A phenylalanine on a strand stands out at one site of this target, as the only aromatic residue among helices that mix charged and aliphatic side chains. The target is an alpha-D-phosphohexomutase C-terminal domain-containing protein from a Candidatus Aminicenantes bacterium, and the binder is a nanobody.

Target sequence: MVAVAFVLDLLSCRQERLSDVVQRFPPLVFKKIKVPILPEKMYRLMSRLEKELAAKNPDVTDGLTITQPKLWFNIRPSSTEFILRIFIEGEEEQAVEQVSRELEELISQ

Starting nanobody: QVQLVESGGGLVQAGGSLRLSCAASGFTSNPLRMAWYRQAPGKEREWVAAIYTVLDITKYADSVKGRFTISRDNAKNTVYLQMNSLKPEDTAVYYCYVKRYDEYWGQGTQVTVSA

The two are predicted to dock like this:
């Protein structure tokens, strides 16, 4: 709601059409990764990742969530599916892919 | 061609410091992980420190935590290892390591720490 009102107010001030603004803000890139993990190893992995990512001040409300200016990601366990779910969303495809590969490298350690 | 050239090794007394440099050239894309490894005579090569370049986090082997610092200079495409409070057991050949899809190794630089 607030974001929509802000965009509409911005368009009004600049006398621009919504289609012009949408072209300036390309769609976000989203990537979803599922990593199989044994339930008995899940806690150790999440604990290790929390330690290794501590400098990024993760939000631990729902797994591990890290927000950066142009990209965010979340890592959370699913013990019922025996997987680690990773969601990455960002402004640039290349950055999302690079973070995805670094997370996979970090997890496989 | 990717090339890794280490420098900064030498002989130093225990308690001293050295700064290793690894100049990297020939990269077409950002590396995923840059690291230092070391190999003492008659021993297996062991990991020392790493930096994950996109997430910008660092990791250290327990034996060097608090004494060594890995860093990089993106403008010069160079990775450093600042080694403080050196001990005789730190004596080894130190290798620069870079990973993209493939792994790349430097030729090594000798570090000798005398008692």
């Amino acid at each position: 709601m607030v974001a929509v009102a802000f965009v509409l107010d911005l368009l009004s001030c600049r006398q621009e059409r919504l289609s012009d603004v949408v072209q300036r803000f390309p769609p976000l890139v989203f990537k979803k990764i599922k990593v199989p993990i044994l339930p008995e190893k899940m806690y150790r992995l999440m604990s290790r990742l929390e330690k290794e990512l501590a400098a990024k001040n993760p939000d631990v409300t729902d797994g591990l969530t890290i927000t950066q200016p142009k990209l965010w990601f979340n890592i959370r366990p699913s013990s019922t599916e025996f997987i680690l779910r990773i969601f990455i969303e960002g402004e640039e495809e290349q950055a999302v892919e690079q973070v995805s590969r670094e997370l996979e490298e970090l997890i496989s350690q | 061609q990717v090339q890794l050239v280490e420098s900064g090794g030498g002989l130093v007394q225990a308690g001293g410091s050295l700064r290793l440099s690894c100049a990297a050239s020939g990269f077409t894309s950002n590396p995923l992980r840059m690291a230092w490894y070391r190999q003492a005579p008659g021993k297996e090569r062991e990991w020392v420190a790493a930096i994950y370049t996109v997430l910008d986090i660092t990791k250290y082997a327990d034996s060097v935590k608090g004494r060594f610092t890995i860093s990089r200079d993106n403008a010069k495409n160079t990775v450093y290892l600042q080694m403080n409070s050196l001990k005789p057991e730190d004596t080894a050949v130190y290798y620069c390591y870079v990973k993209r899809y493939d792994e790349y190794w430097g030729q090594g630089t000798q570090v000798t720490v005398s008692a």

All structures here are models, and every effect on binding is a computed estimate that no experiment has checked. Residues are numbered sequentially along each chain, not by an antibody scheme. Each mutant is compared with the parent sequence, the best design up to that point. The starting nanobody cannot be placed reliably on the target, so it has no contacts to describe.

## Mutant 1: Y52E and V54F

What happens when the binder's CDR2 trades a tyrosine for an acid and gains a ring two residues along?

Result: Computed binding goes down. The mutant's position is also uncertain, and the two effects cannot be separated.

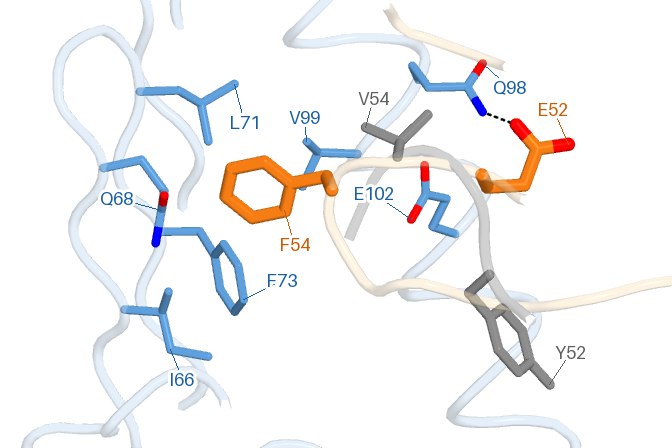
V54F and Y52E with target residues including F73, V99 and E102, showing old side chains in gray, new ones in orange and target residues in blue. Here and below, any dashes link polar atoms that lie close in one sampled model; the text goes by what most predictions agree on, which may be fewer bonds.

## Mutant 2: Y52E and K99N

How does Y52E fare alongside K99N, which removes a positive charge from CDR3?

Result: The mutant underperforms in silico, again without a reliable placement. Both mutations make the binder more negative, but no contacts show whether that matters.

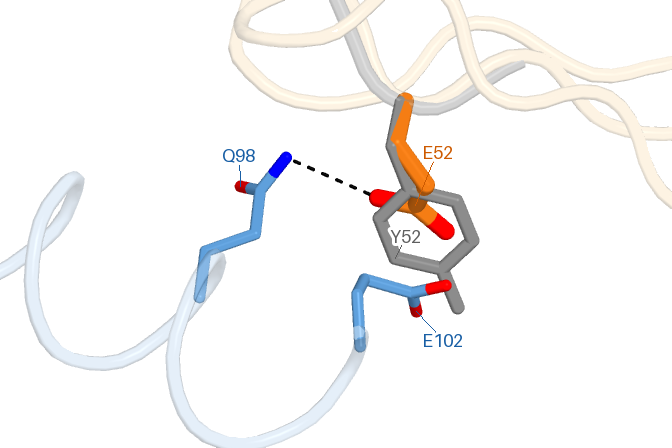
Y52E with target Q98 and E102, the old binder laid onto the new pose.

## Mutant 3: L32P and I57M

What comes of a rigid proline in CDR1 and a flexible methionine in CDR2?

Result: The pair is predicted to bind more weakly. The binding mode stays unresolved, and neither mutation can be singled out.

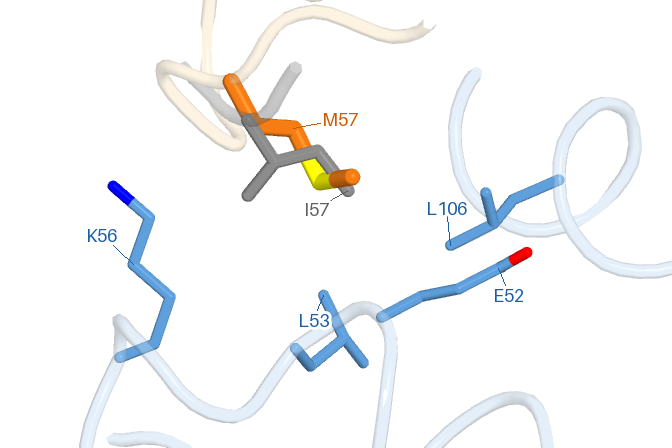
I57M with target E52, L53, K56 and L106.

## Mutant 4: Y52T

How does a small, branched threonine compare with the binder's tyrosine?

Result: The modelled interaction gets weaker, and the pose remains doubtful. Keeping a hydroxyl apparently does not make up for losing the ring.

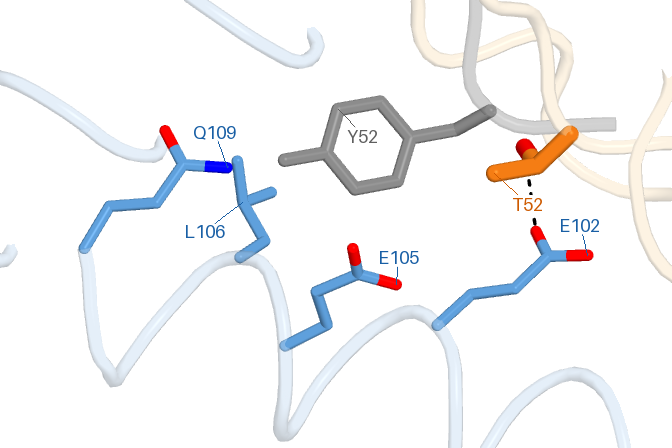
Y52T with target E102, E105, L106 and Q109.

## Mutant 5: Y52K

What does a long, positively charged side chain do at the same position?

Result: This mutant is expected to be a weaker binder. Lysine might seem to suit a glutamate-rich surface, yet no dependable pose emerges.

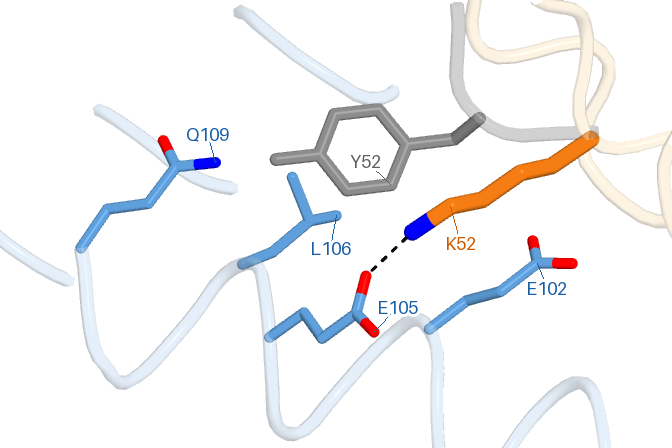
Y52K with target E102, E105, L106 and Q109.

## Mutant 6: L55Q

What if a hydrophobic leucine in CDR2 becomes a polar glutamine?

Result: Computed binding drops. Lost hydrophobic surface is a possible cause, though the placement is too uncertain to tell.

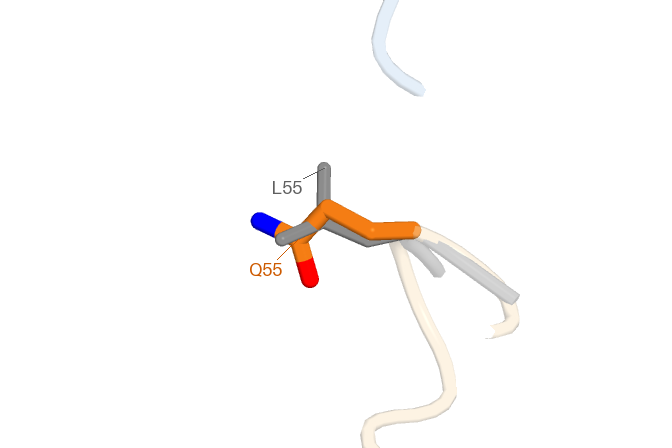
L55Q, the old binder laid onto the new pose, with no target residue close enough to draw.

## Mutant 7: Y52D and L55A

What follows from shortening both CDR2 side chains, one to an acid and one to a methyl group?

Result: The mutant is predicted to bind more weakly. It has no trustworthy pose from which to apportion the loss.

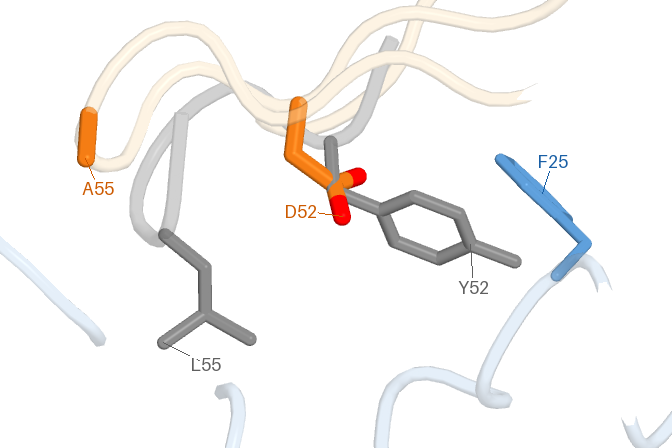
L55A and Y52D with target F25, the old binder laid onto the new pose.

## Mutant 8: Y52A

How does the binder respond when the tyrosine is simply trimmed to alanine?

Result: It underperforms in silico and still lacks a settled position. Since no charge is added, the ring itself seems useful. The starting nanobody remains the parent sequence.

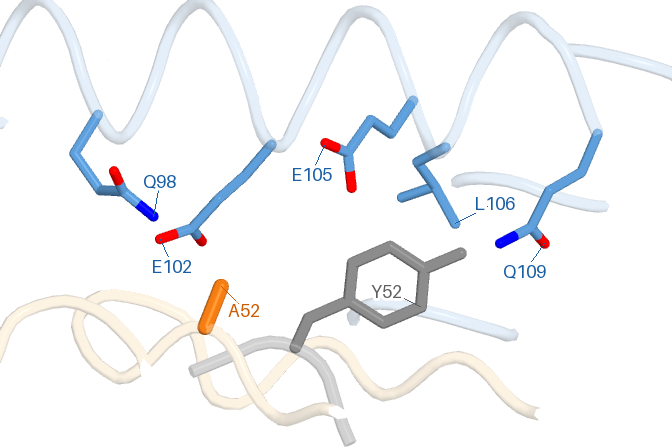
Y52A with target Q98, E102, E105, L106 and Q109.

## Mutant 9: N30L and Y101T

The parent sequence still has no defined contacts. What happens when CDR1 gains a leucine and CDR3 swaps a tyrosine for threonine?

Result: The modelled interaction gets stronger, and a credible pose appears. Binder L30 only grazes target Q98, and binder T101 has no consistent partner, so their contacts do not explain the gain. Neither mutation can take the credit alone, and both are carried forward.

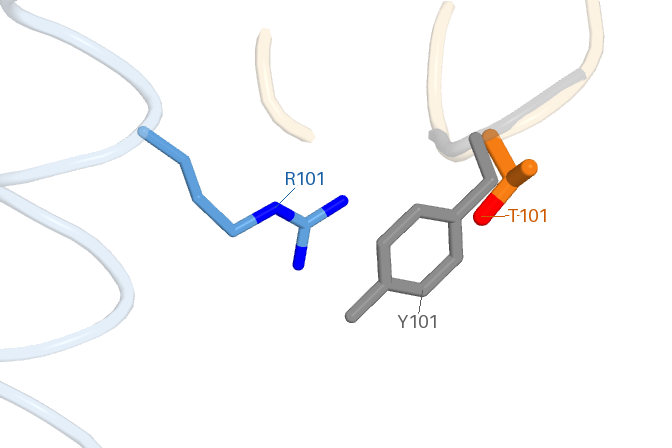
Y101T with target R101.

## Mutant 10: T53V

Binder T53, in CDR2, hydrogen-bonds through its backbone to target E102. What does replacing its hydroxyl with a methyl do?

Result: The mutant is predicted to bind more tightly and becomes the parent sequence. The backbone bond persists. Binder L55 now rests against target V99, and the backbone of binder D56 bonds to target K56. Valine has nearly the shape of threonine, so it may help indirectly by adjusting how the loop sits.

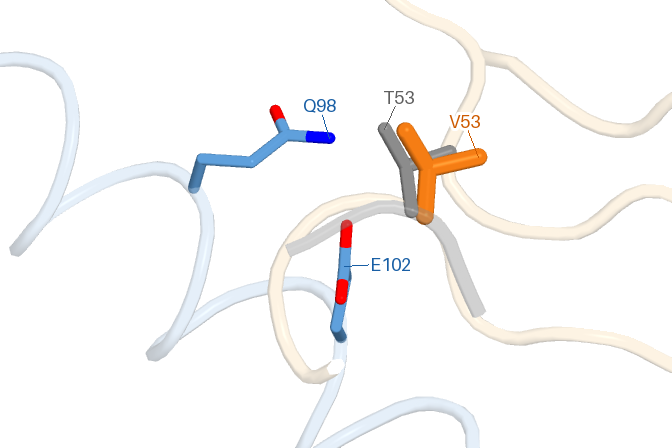
T53V with target Q98 and E102.

## Mutant 11: K59Y

Binder K59, in CDR2, lies along target E52 and forms a salt bridge with it, but is also near the like charge of target R48. How does an uncharged tyrosine compare?

Result: Computed binding falls sharply, and the pose becomes unreliable. The salt bridge is probably worth more than any relief from repulsion, although the ring may also fit poorly.

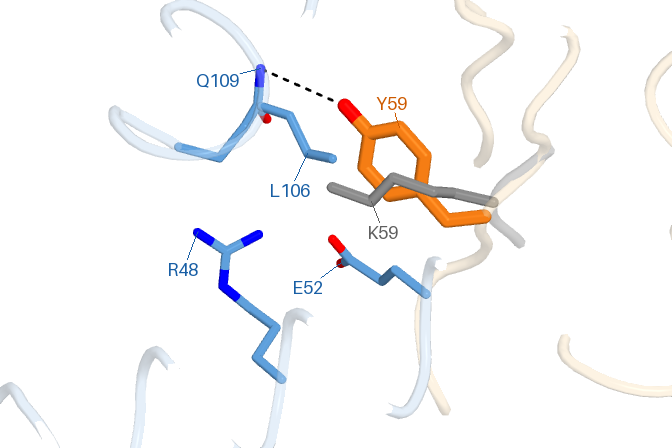
K59Y with target R48, E52, L106 and Q109.

## Mutant 12: L32P

Binder L32, in CDR1, leans on target R101 and E102. What does proline do here on its own?

Result: The mutant is expected to be a much weaker binder and can no longer be placed with confidence. Proline reaches less far and restricts the backbone, either of which could disturb the fit against this helix.

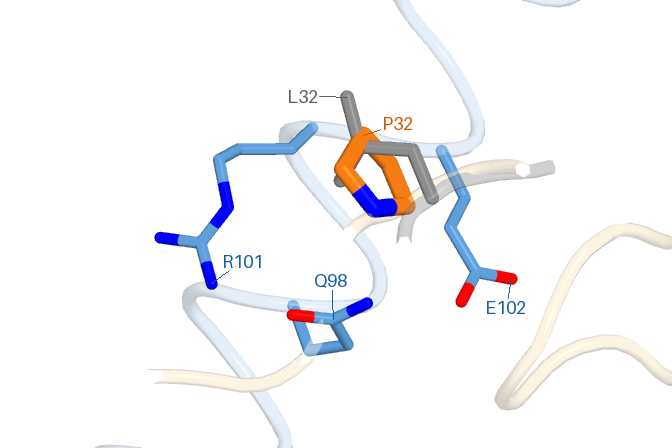
L32P with target Q98, R101 and E102.

## Mutant 13: I57V

Binder I57, in CDR2, nestles against target L53, K56 and L106. What difference does one carbon fewer make?

Result: Computed binding is about unchanged, and the parent sequence stays. Valine touches target E52 instead. Binder V54 and L55 lose contact with target V99, and binder D56 loses its backbone bond to target K56. These particular contacts therefore appear dispensable.

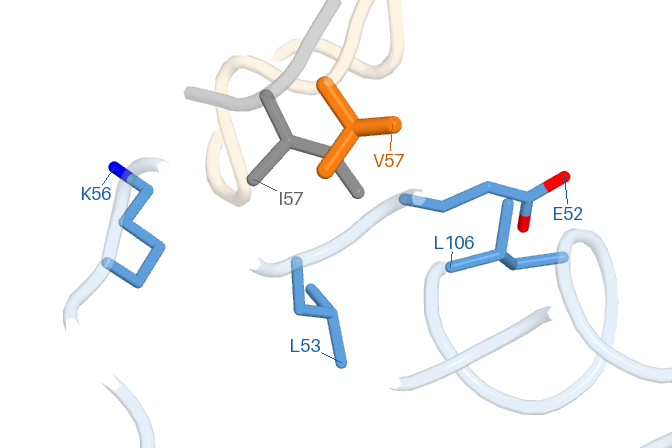
I57V with target E52, L53, K56 and L106.

## Mutant 14: L30F

Binder L30 makes only glancing contact with target Q98. How does a larger, aromatic side chain behave there?

Result: The mutant underperforms badly in silico, and its placement becomes uncertain. The rigid ring may suit this edge of the interface less well than leucine, but so light a contact does not explain so large a loss.

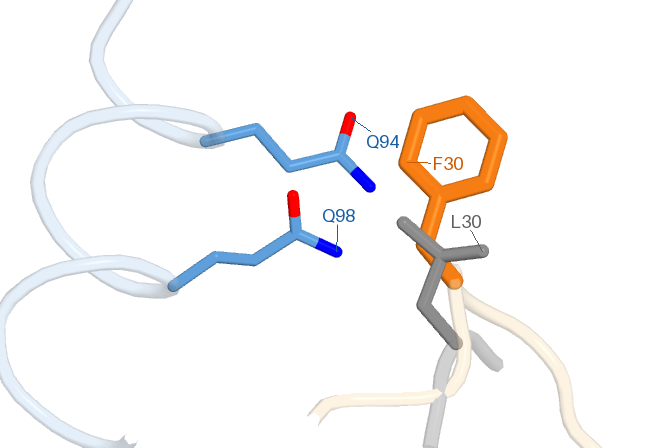
L30F with target Q94 and Q98.

## Mutant 15: D56G

Binder D56, in CDR2, bonds to target K56 through its backbone. What happens when its side chain is removed?

Result: The modelled interaction is essentially as strong as before, and the mutation is not kept. Glycine has no lasting contact with the target, suggesting that neither the acid nor that bond contributes much.

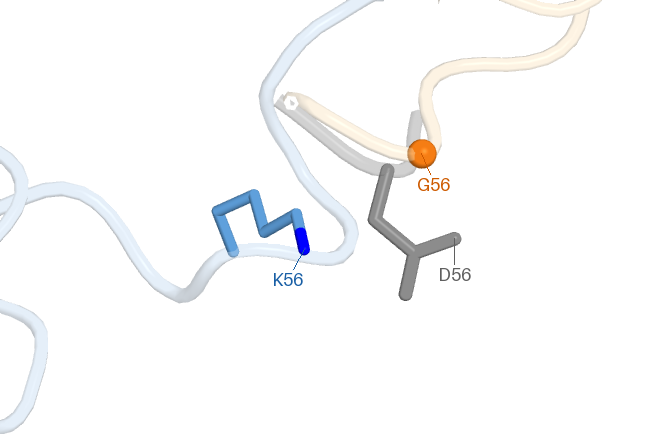
D56G with target K56.

## Mutant 16: L32I

Binder L32 sits against target R101 and E102. What comes of moving its branch one carbon closer to the backbone?

Result: The mutant is predicted to bind far more tightly and becomes the parent sequence. Isoleucine keeps those neighbors and also reaches target E105. Charged residues have hydrocarbon stems, and its shape probably fits them better than leucine or proline does. The gain comes even though binder V54 loses contact with target V99, binder I57 with target K56, and binder D56 gives up its bond to that lysine.

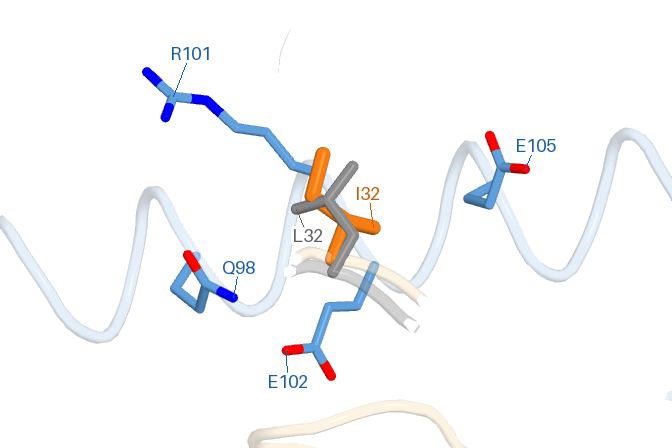
L32I with target Q98, R101, E102 and E105.

## Mutant 17: Y52S

In the current parent sequence, binder Y52 lies across target E105 and L106. How does a small serine compare?

Result: Computed binding goes down steeply. Serine only brushes target E102, and a new hydrogen bond from binder K59 to target Q109 does not compensate. The ring likely covers nonpolar surface that serine cannot reach.

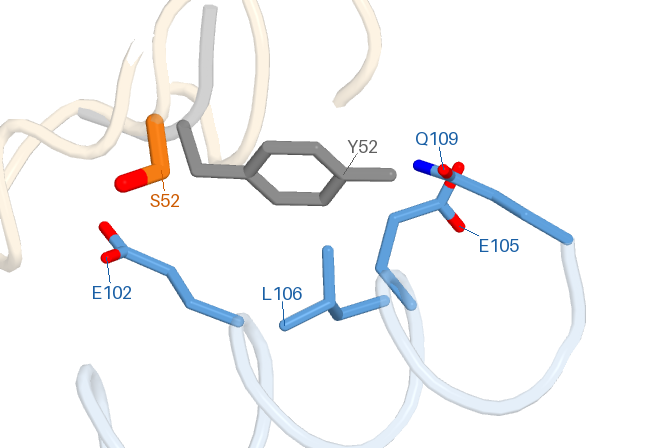
Y52S with target E102, E105, L106 and Q109.

## Mutant 18: Y52Q

What if the tyrosine's place against target E105 and L106 goes to glutamine, a longer polar residue?

Result: The modelled interaction gets much weaker. Glutamine still touches target L106 and bonds to the backbone of target E102, while binder K59 bonds to target Q109, but the packing against E105 is gone. A broad, flat ring seems to matter more than added hydrogen bonds, consistent with every other replacement at this position.

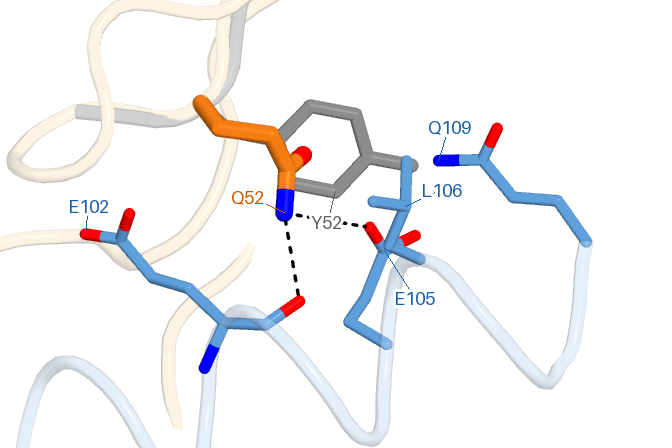
Y52Q with target E102, E105, L106 and Q109.

## Mutant 19: L30F

Binder L30 still just skims target Q98. How does phenylalanine fare now that the binder carries I32?

Result: The mutant is expected to be a weaker binder, though the loss is smaller than before and the pose holds. The ring also only skims Q98, and binder V54 regains contact with target V99. These contacts do not explain the decline, but isoleucine may make the interface more forgiving.

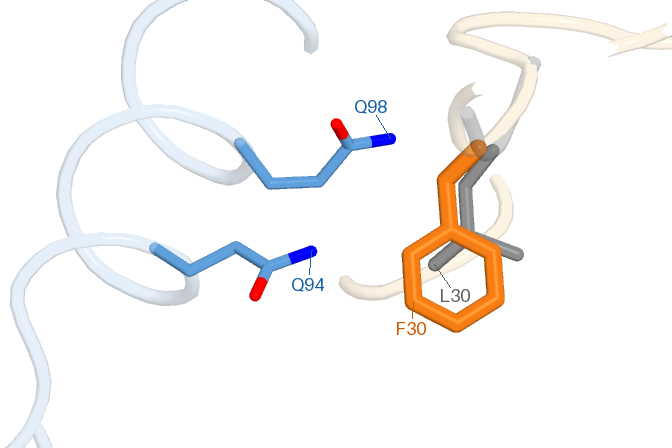
L30F with target Q94 and Q98.

## What the target wants from a binder

The best design is mutant 16, carrying N30L, L32I, T53V and Y101T. It has a confidently modelled interface and is predicted to bind far more tightly than the starting nanobody.

Final sequence: QVQLVESGGGLVQAGGSLRLSCAASGFTSLPIRMAWYRQAPGKEREWVAAIYVVLDITKYADSVKGRFTISRDNAKNTVYLQMNSLKPEDTAVYYCYVKRTDEYWGQGTQVTVSA

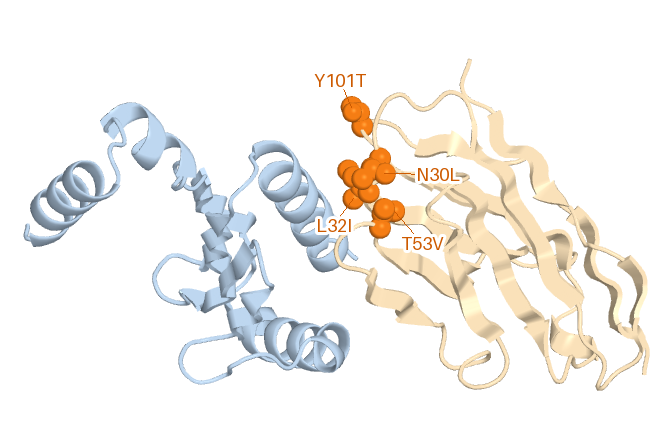
The whole final complex, with the target in pale blue, the binder in pale orange and side chains that differ from the start as orange spheres.

The predictions favor nonpolar side chains laid against the target helix running from Q98 to L106. The clearest preferences are isoleucine at binder position 32, against target R101, E102 and E105, and tyrosine at binder position 52, over target E105 and L106. Binder L55 reaches the target's lone aromatic at this site, F73, along with L103, and probably should stay hydrophobic. Valine is favored over threonine at binder position 53, and the backbones of binder V53, V54 and L55 all hydrogen-bond to target E102.

Around this core, the predictions favor lysine at binder position 59, paired with target E52. Binder K99 forms a salt bridge with target E105 and binder R33 hydrogen-bonds to target Q109, though neither is tested alone. Binder positions 56 and 57 tolerate the smaller residues tried.

The changes to avoid, according to the models, are small or polar replacements for binder Y52, proline at 32, phenylalanine at 30, glutamine at 55 and tyrosine in place of the lysine at 59.